Reshaping a minibinder for a Bacteroidota sorting domain

The target is a T9SS type A sorting domain-containing protein from a Bacteroidota bacterium: MYSIIDPEKTYDNANICLSQGILYRTQNNQISNSGFLIFPNPAYDNLHINFEIEDDQRATLLIQNGIGQVVQEEILMGSVKERIFNIQNLSNGVYTVKMRLNNEIIHQEKLVILR

The starting binder has 93 residues: LLERLVRLQKRELPFLKKYVTEEELRAIVRQIIEIMSEPSLAELSKNEVRTVRYARFDGTVIDFNITKDLRLYVIVRDKNGNVIAANAIDLNQ

The two are predicted to dock like this:
């Protein structure tokens, strides 16, 4: 049934009312608010990390399993904005990905590995 | 332009089928294509984006973030603001 899924014809402002929500443009400044994004999520073989730290800084990326054990550790150099890591050795499950700079966790995100 | 629309709908639909209907995706893709055609996109800094947001009535929020180099980042957040899915797509390919 058409009429409820194209509500743009029912009003004439910047917002588009669709059947299950409102579609609109926003003013965003960054790819993510924190400057930290992991993808794909859920993941399978490889994990992409977008991050921002000073060019001369070095951070550590930690992947922790469900009981808090670090199962993978990687170095992030501030001279780059994106890294790709192989995660094929990690089993299916829920993980926490943390970014540590100067001995402080500055970002974390839930990662789901699902094969 | 048409090829980009078809590619987005066919190649990326399995990722988005959990969150949007096909008709909703067409509306979203139309907005993305309009942004890709705007001269102001080239004026963005490297880290800035133009965003199309779908705020679903169930509280799910889906952001489609387009960079000046035509990378599309799709971020799905639940009603509590937690990221539950994310992916990136190169609109040049």
């Amino acid at each position: 049934m058409y009429s409820i899924i194209d509500p743009e014809k029912t009003y004439d402002n910047a917002n588009i009312c669709l059947s299950q929500g409102i579609l609109y443009r926003t003013q965003n400044n960054q790819i993510s608010n924190s400057g930290f994004l992991i993808f794909p999520n859920p993941a399978y073989d490889n994990l992409h990390i977008n991050f921002e730290i000073e060019d001369d800084q070095r951070a550590t990326l930690l992947i922790q399993n469900g009981i808090g054990q670090v199962v993978q550790e990687e170095i992030l150099m501030g001279s780059v904005k994106e890294r790709i890591f192989n995660i094929q050795n990690l089993s299916n499950g829920v993980y926490t990905v943390k970014m540590r700079l100067n001995n402080e966790i500055i970002h974390q995100e839930k990662l789901v590995i699902l094969r | 332009l048409l090829e980009r629309l078809v590619r987005l709908q066919k190649r990326e639909l399995p990722f988005l089928k959990k969150y949007v209907t096909e008709e909703e995706l067409r509306a979203i893709v139309r907005q993305i294509i309009e942004i890709m055609s705007e001269p102001s996109l080239a004026e963005l800094s490297k880290n800035e984006v133009r965003t199309v947001r779908y705020a679903r009535f169930d509280g799910t929020v889906i952001d489609f973030n387009i960079t000046k180099d035509l990378r599309l980042y799709v971020i799905v957040r639940d009603k509590n603001g937690n990221v539950i899915a994310a992916n990136a797509i190169d609109l040049n390919q």

The site spans the target's strands and loops from I16 to N41, plus N50 and E52. The binder's first strand pairs with target I22 to T26, its third helix covers target L18, L23 and R25, and its later strands reach target I31, L37 and F39. All structures and binding effects here are computed predictions, not measurements. Replacements always name binder residues, and each mutant is built on and compared with the current lead, initially the starting binder.

What does N47L/R53Y/A55V/Y73Q do? N47 hydrogen-bonds to target E52, R53 and A55 pair with target Y24 and I22, and Y73 touches target I31, L37, F39 and N50. The mutant is predicted to bind more weakly. Strand pairing survives, but Q73 keeps only target L37, so losing the aromatic ring may contribute.

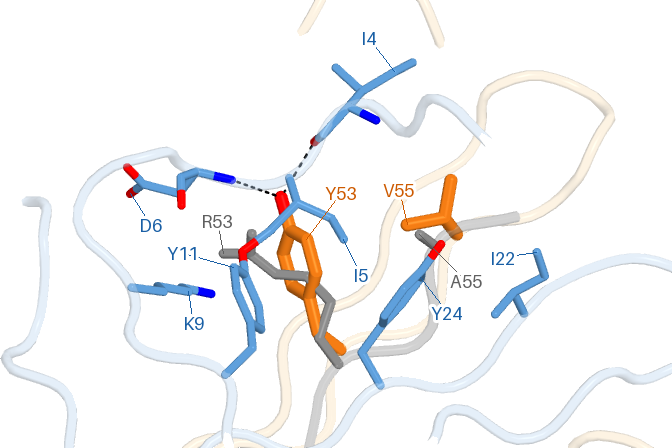
R53Y and A55V near target K9, I22 and Y24, with old side chains gray, new ones orange and target residues blue. Only one of the repeated predictions is pictured each time, with dashes for its possible hydrogen bonds; the text counts only contacts that most of the models share.

How does N47D/N65D/R77K/N87D fare? N47 bonds to target E52 and N65 to the target I31 backbone, while R77 and N87 contribute little contact. Predicted binding is tighter, making this the current lead. D65 bonds to the target S32 backbone, and binder I75 now meets that serine. These gains may offset placing D47 near the like-charged target E52.

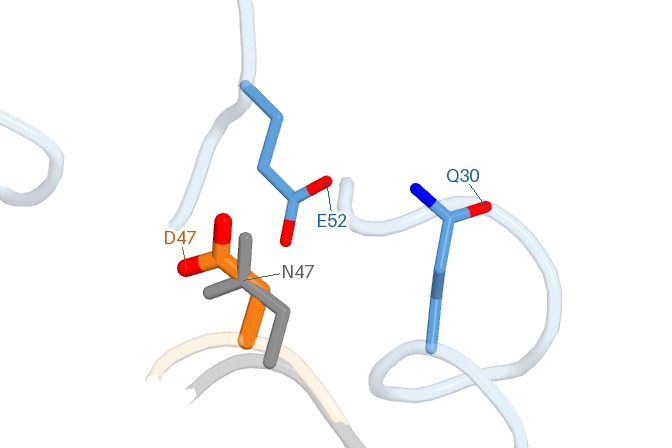
N47D beside target Q30 and E52.

What about L44H/T51H/R53M/K77H? T51 and R53 pair with target T26 and Y24, K77 grazes target S32, and L44 has no stable partner. The mutant is predicted to bind far more weakly, with no reliable placement. Changing two pairing residues may unsettle the shared sheet.

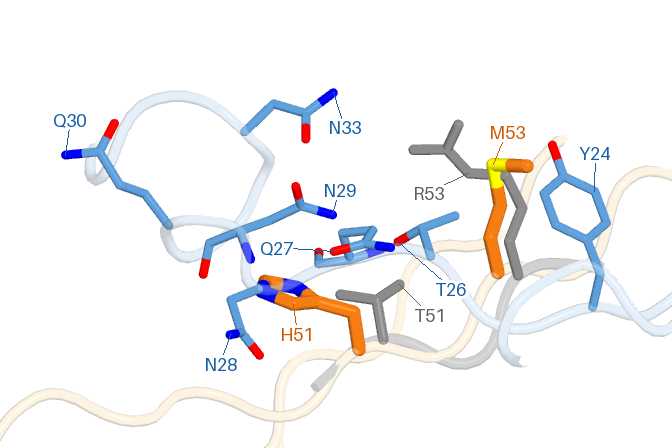
T51H and R53M, overlaid on the lead's pose, near target Y24 and T26.

What follows from A27K/E48H/R50M/Y54E? A27 rests on target L18, E48 and R50 brush target N28, and Y54 nestles against target L18 and Q20 to L23. Much weaker binding is predicted, and the arrangement is uncertain. A charged glutamate probably suits Y54's partly nonpolar seat poorly.

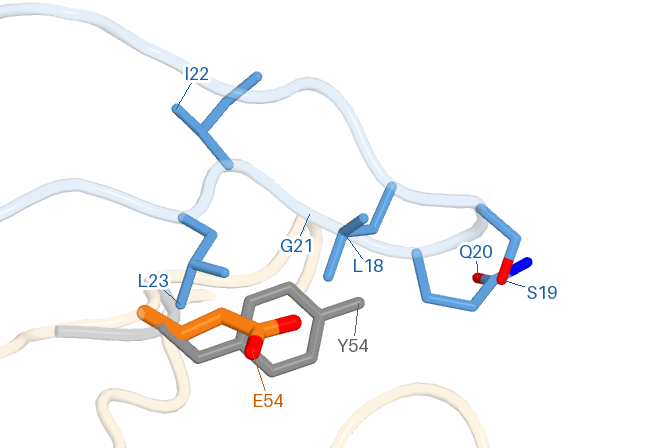
Y54E, overlaid on the lead's pose, near target L18 and Q20 to L23.

How does Q9L/L70G/A88G compare? Only A88 has a steady partner, target F39. This mutant is predicted to bind more tightly and becomes the current lead. G88 only skims target F39, and binder Q31 loses its bond to target R25, so the contacts do not explain the gain.

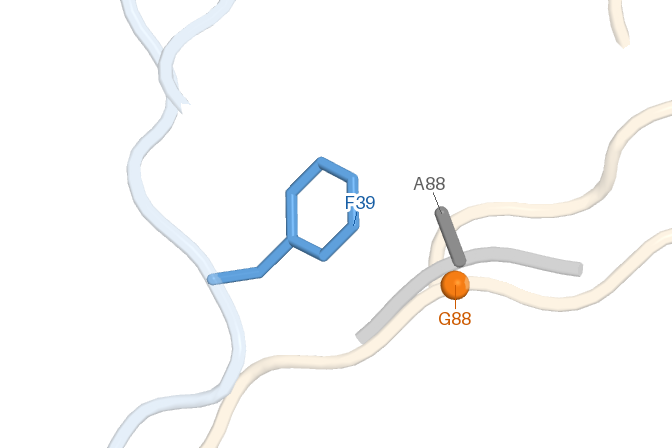
A88G beside target F39.

What happens with I28L/V49T/D65L? I28 touches target L23, V49 lies along target N29 to I31, and D65 bonds to target S32. Predicted binding is far weaker. L28 keeps its partner and T49 adds a bond to target Q30, but L65, now against target I31, has no side-chain oxygen to replace aspartate's bond, a possible cost.

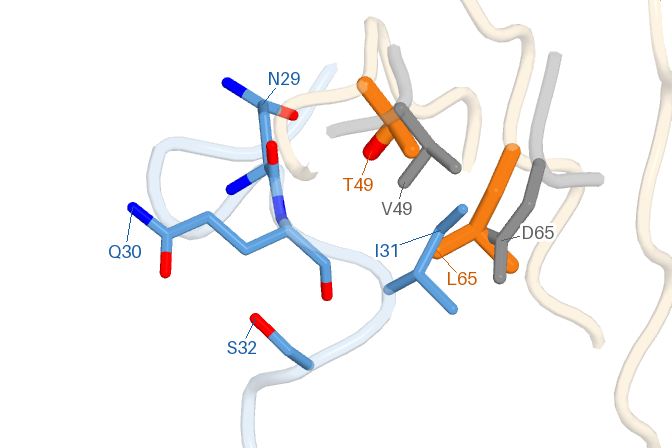
V49T and D65L beside target N29 to S32.

Now consider Y54M/F57L/A86M/D87E: what changes? Y54 and F57 cover the target's Q20 to I22 turn, A86 pairs with target N41, and D87 touches target P40. The mutant is expected to bind much more weakly and has no dependable pose. Flexible aliphatic chains may not substitute for two flat rings.

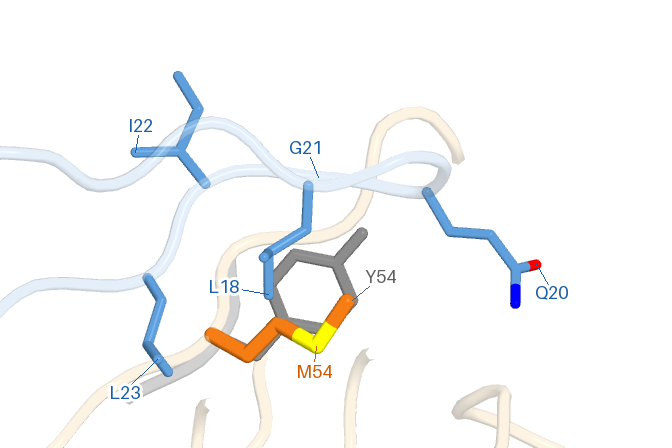
Y54M near target L18 and Q20 to L23.

Where does K18G/V52L/I66V/A85N land? V52 touches target L23, A85 grazes target N41, and the others have no steady contact. It is predicted to bind more tightly and takes over as the current lead. L52 retains target L23, and N85 also brushes target P42. Leucine may fill its nonpolar site better, though no replacement is tested alone.

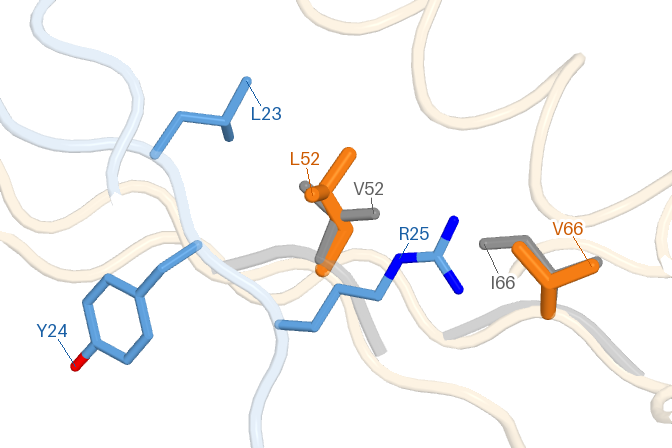
V52L and I66V near target L23, Y24 and R25.

What is the effect of E24Y/I35D/D47I/E48S? E24 hydrogen-bonds to target S19 and Q20, I35 leans on target R25, D47 now forms a salt bridge with target K81, and E48 touches target N29. Far weaker binding is predicted, without a trustworthy pose. Removing the carboxylates at 24 and 47 plausibly costs polar anchors.

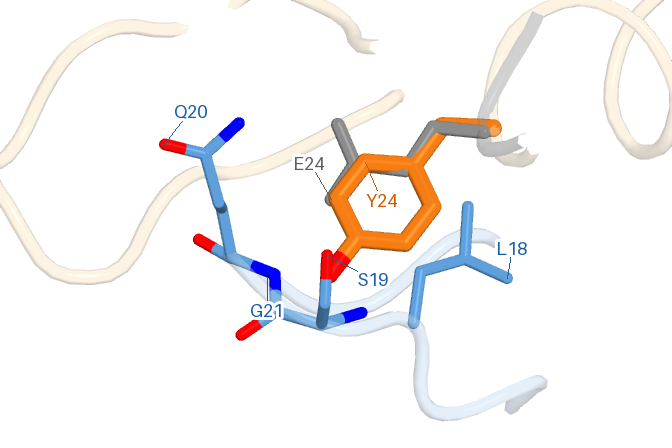
E24Y, overlaid on the lead's pose, near target L18 to G21.

And T21S/Y54N/D65N/I75T? T21 skims target S19 and Q20, Y54 fills the turn beside target L18, and D65 and I75 meet target S32. The mutant is predicted to bind much more weakly, its position unresolved. Like glutamate and methionine, asparagine at 54 lacks the ring this turn seems to favor.

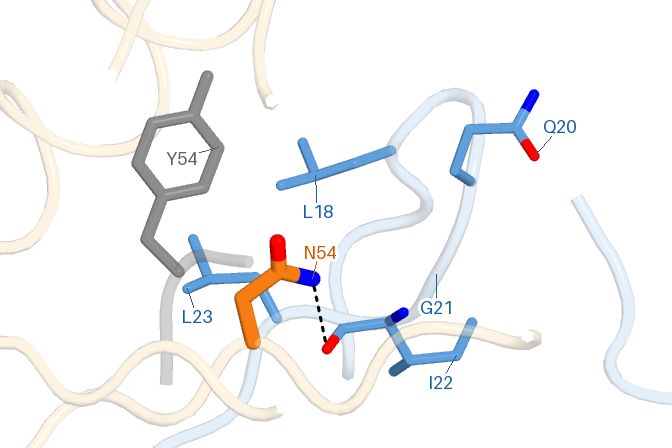
Y54N near target L18 and Q20 to L23.

What comes of E34D/E48D/R53Y? E34 grazes target R25, E48 touches target N29, and R53 lies across target Y24 and T26. Predicted binding weakens greatly. The binder shifts, Y53 keeps only target Y24, and binder V49 loses its backbone bond to target N29. The shorter D48 or the rigid Y53 may disturb this end of the interface.

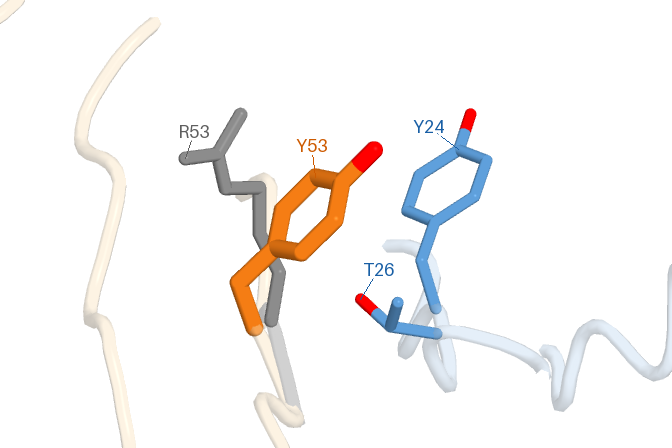
R53Y near target Y24 and T26, with the old binder overlaid on the new pose.

How does D47W/R56Q/F57S/A86H perform? D47 bridges to target K81, R56 and F57 engage target Q20, and A86 pairs with target N41. It is predicted to bind far more weakly. In a shifted pose, W47 spreads over target S32, L37 and N50 to E52. That new surface apparently cannot repay the lost salt bridge, F57 packing and pairing with target N41.

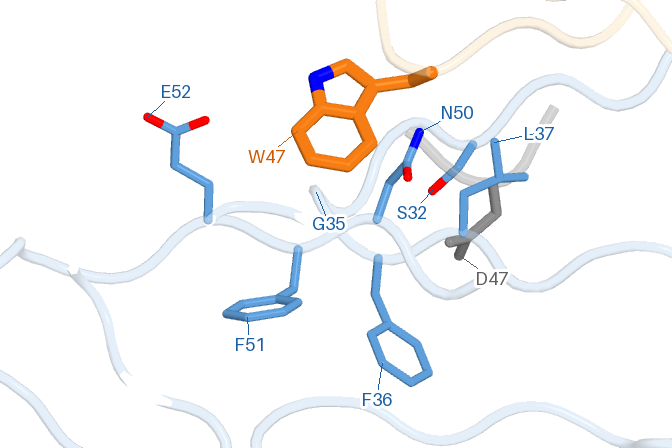
D47W near target S32, L37 and E52, with the old binder overlaid on the new pose.

What does E24I/E38N/R53Y/F57I bring? E24 bonds to target S19 and Q20, E38 bridges to target R25, and R53 and F57 cover target Y24 and I22. Much weaker binding is expected, and no credible pose emerges. Three charges and a ring disappear together, leaving the cause unclear.

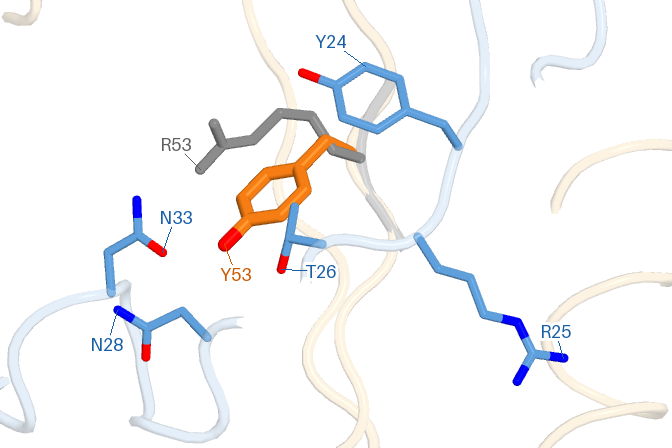
R53Y, overlaid on the lead's pose, near target Y24 to T26.

What of T51D/R53I/V83R/D87L? T51 and R53 pair with target T26 and Y24, while V83 and D87 touch target E109 and P40. The prediction is far weaker binding, with the placement in doubt. Aspartate generally favors strands less than threonine does, which may loosen the pairing.

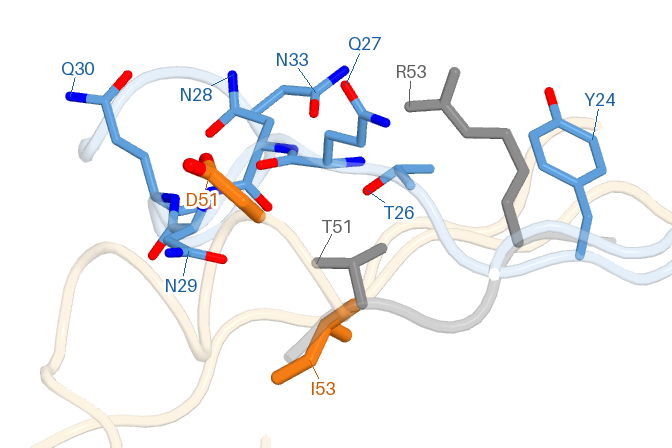
R53I and T51D, overlaid on the lead's pose, near target Y24 and T26.

How does D47S/R50N/R53M/D65N behave? D47 engages target K81, R53 target Y24 and T26, and D65 target S32; R50 has no steady partner. This mutant is predicted to bind much more weakly. The binder moves, M53 keeps target Y24, and S47 and N65 lose steady contact, suggesting that the aspartates help hold the pose.

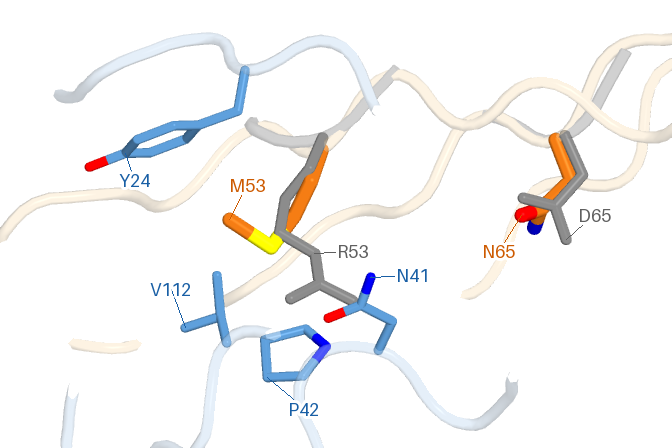
R53M and D65N near target Y24, N41 and P42, with the old binder overlaid on the new pose.

What results from E24V/A27Y/L52A/R56K? E24 and R56 bond to target Q20, while A27 and L52 touch target L18 and L23. Computed binding is far weaker. Y27 adds target I16, but V24 loses its hydrogen bonds, A52 hardly reaches target L23, and binder Y54 leaves target L18. The patch around the turn probably fits less well.

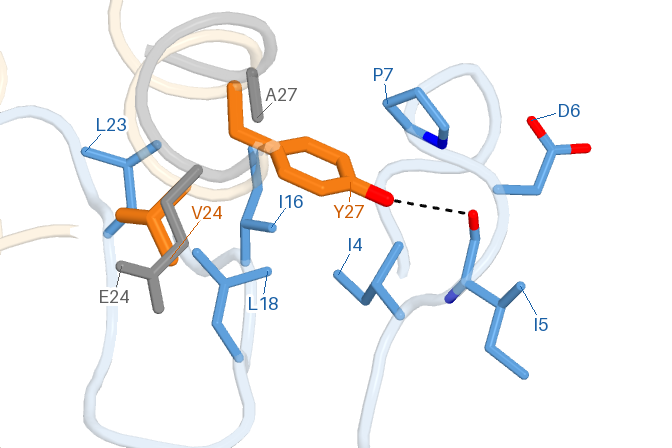
E24V and A27Y near target I16, L18 and L23.

What about A55L/R56H/D65E/V83Y? A55 pairs with target I22, R56 and D65 bond to target Q20 and S32, and V83 touches target E109. The mutant is predicted to bind far more weakly. E65 still bonds to target S32 and Y83 finds target L37, but H56 loses its hydrogen bond and binder Y54 leaves target I22. The bulkier residues may nudge the turn out of fit.

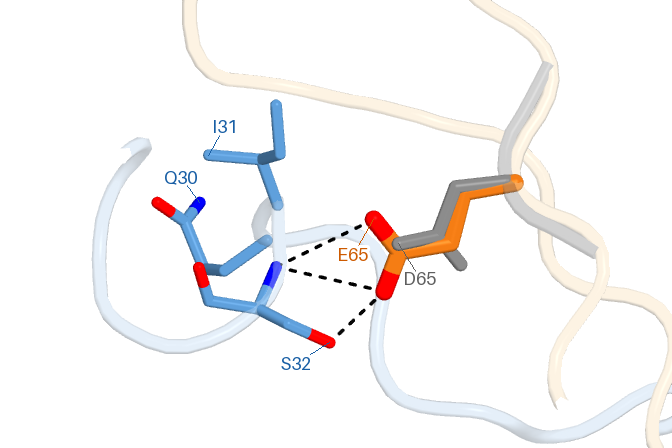
D65E near target Q30 to S32, with the old binder overlaid on the new pose.

How does T21N/D65R/N85L turn out? T21 skims target S19, D65 bonds to target S32, and N85 brushes target N41 and P42. Predicted binding is much weaker. N21 bonds to target S19, L85 meets target P42, and R65 switches to target I31 and N33. Binder Y73 and I75 lose target L37 and S32 respectively, perhaps displaced by the long arginine.

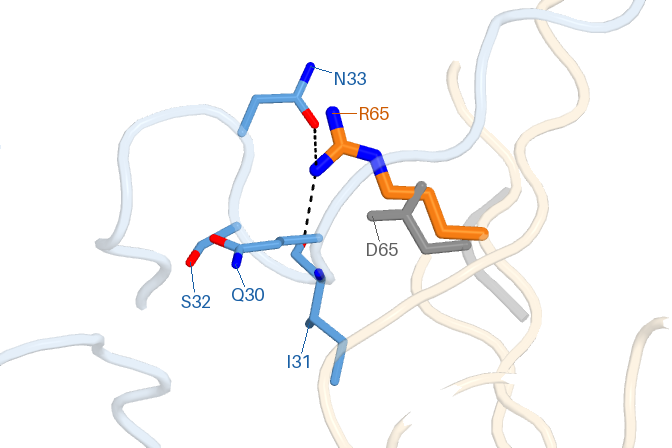
D65R beside target Q30 to N33.

The best design, predicted with a confident interface to bind far more tightly than the start, carries N47D/N65D/R77K/N87D, Q9L/L70G/A88G and K18G/V52L/I66V/A85N: LLERLVRLLKRELPFLKGYVTEEELRAIVRQIIEIMSEPSLAELSKDEVRTLRYARFDGTVIDFDVTKDGRLYVIVKDKNGNVINADGIDLNQ

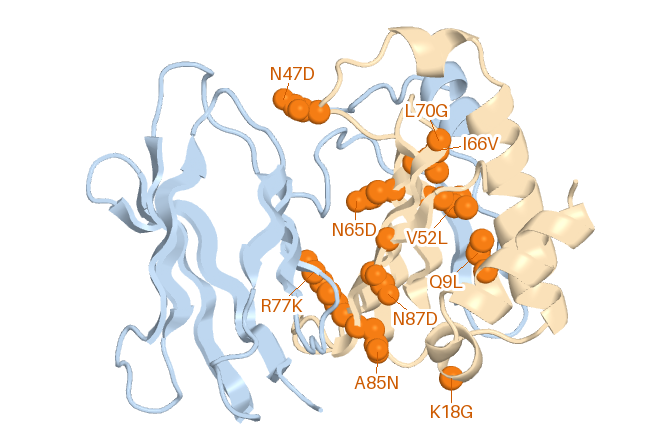
The final complex, with the target pale blue, the binder pale orange and side chains that differ from the start as orange spheres.

Because replacements always come in groups, each position's preference is an inference. The predictions favor a binder strand paired with target I22 to T26, with threonine at 51, leucine at 52 against target L23, and a long, charged arginine at 53. Around the target's L18 to I22 turn, they favor aromatic Y54 and F57, flanked by hydrogen-bonding E24 and R56. Short acidic side chains suit binder 47, near target K81, and 65, near target S32. Binder E38 complements target R25, while Y73 and I75 cover target L37. The predictions argue against removing the rings, stripping these charges, or adding bulk that gains contacts while loosening the binder's hold on the turn or on target N29.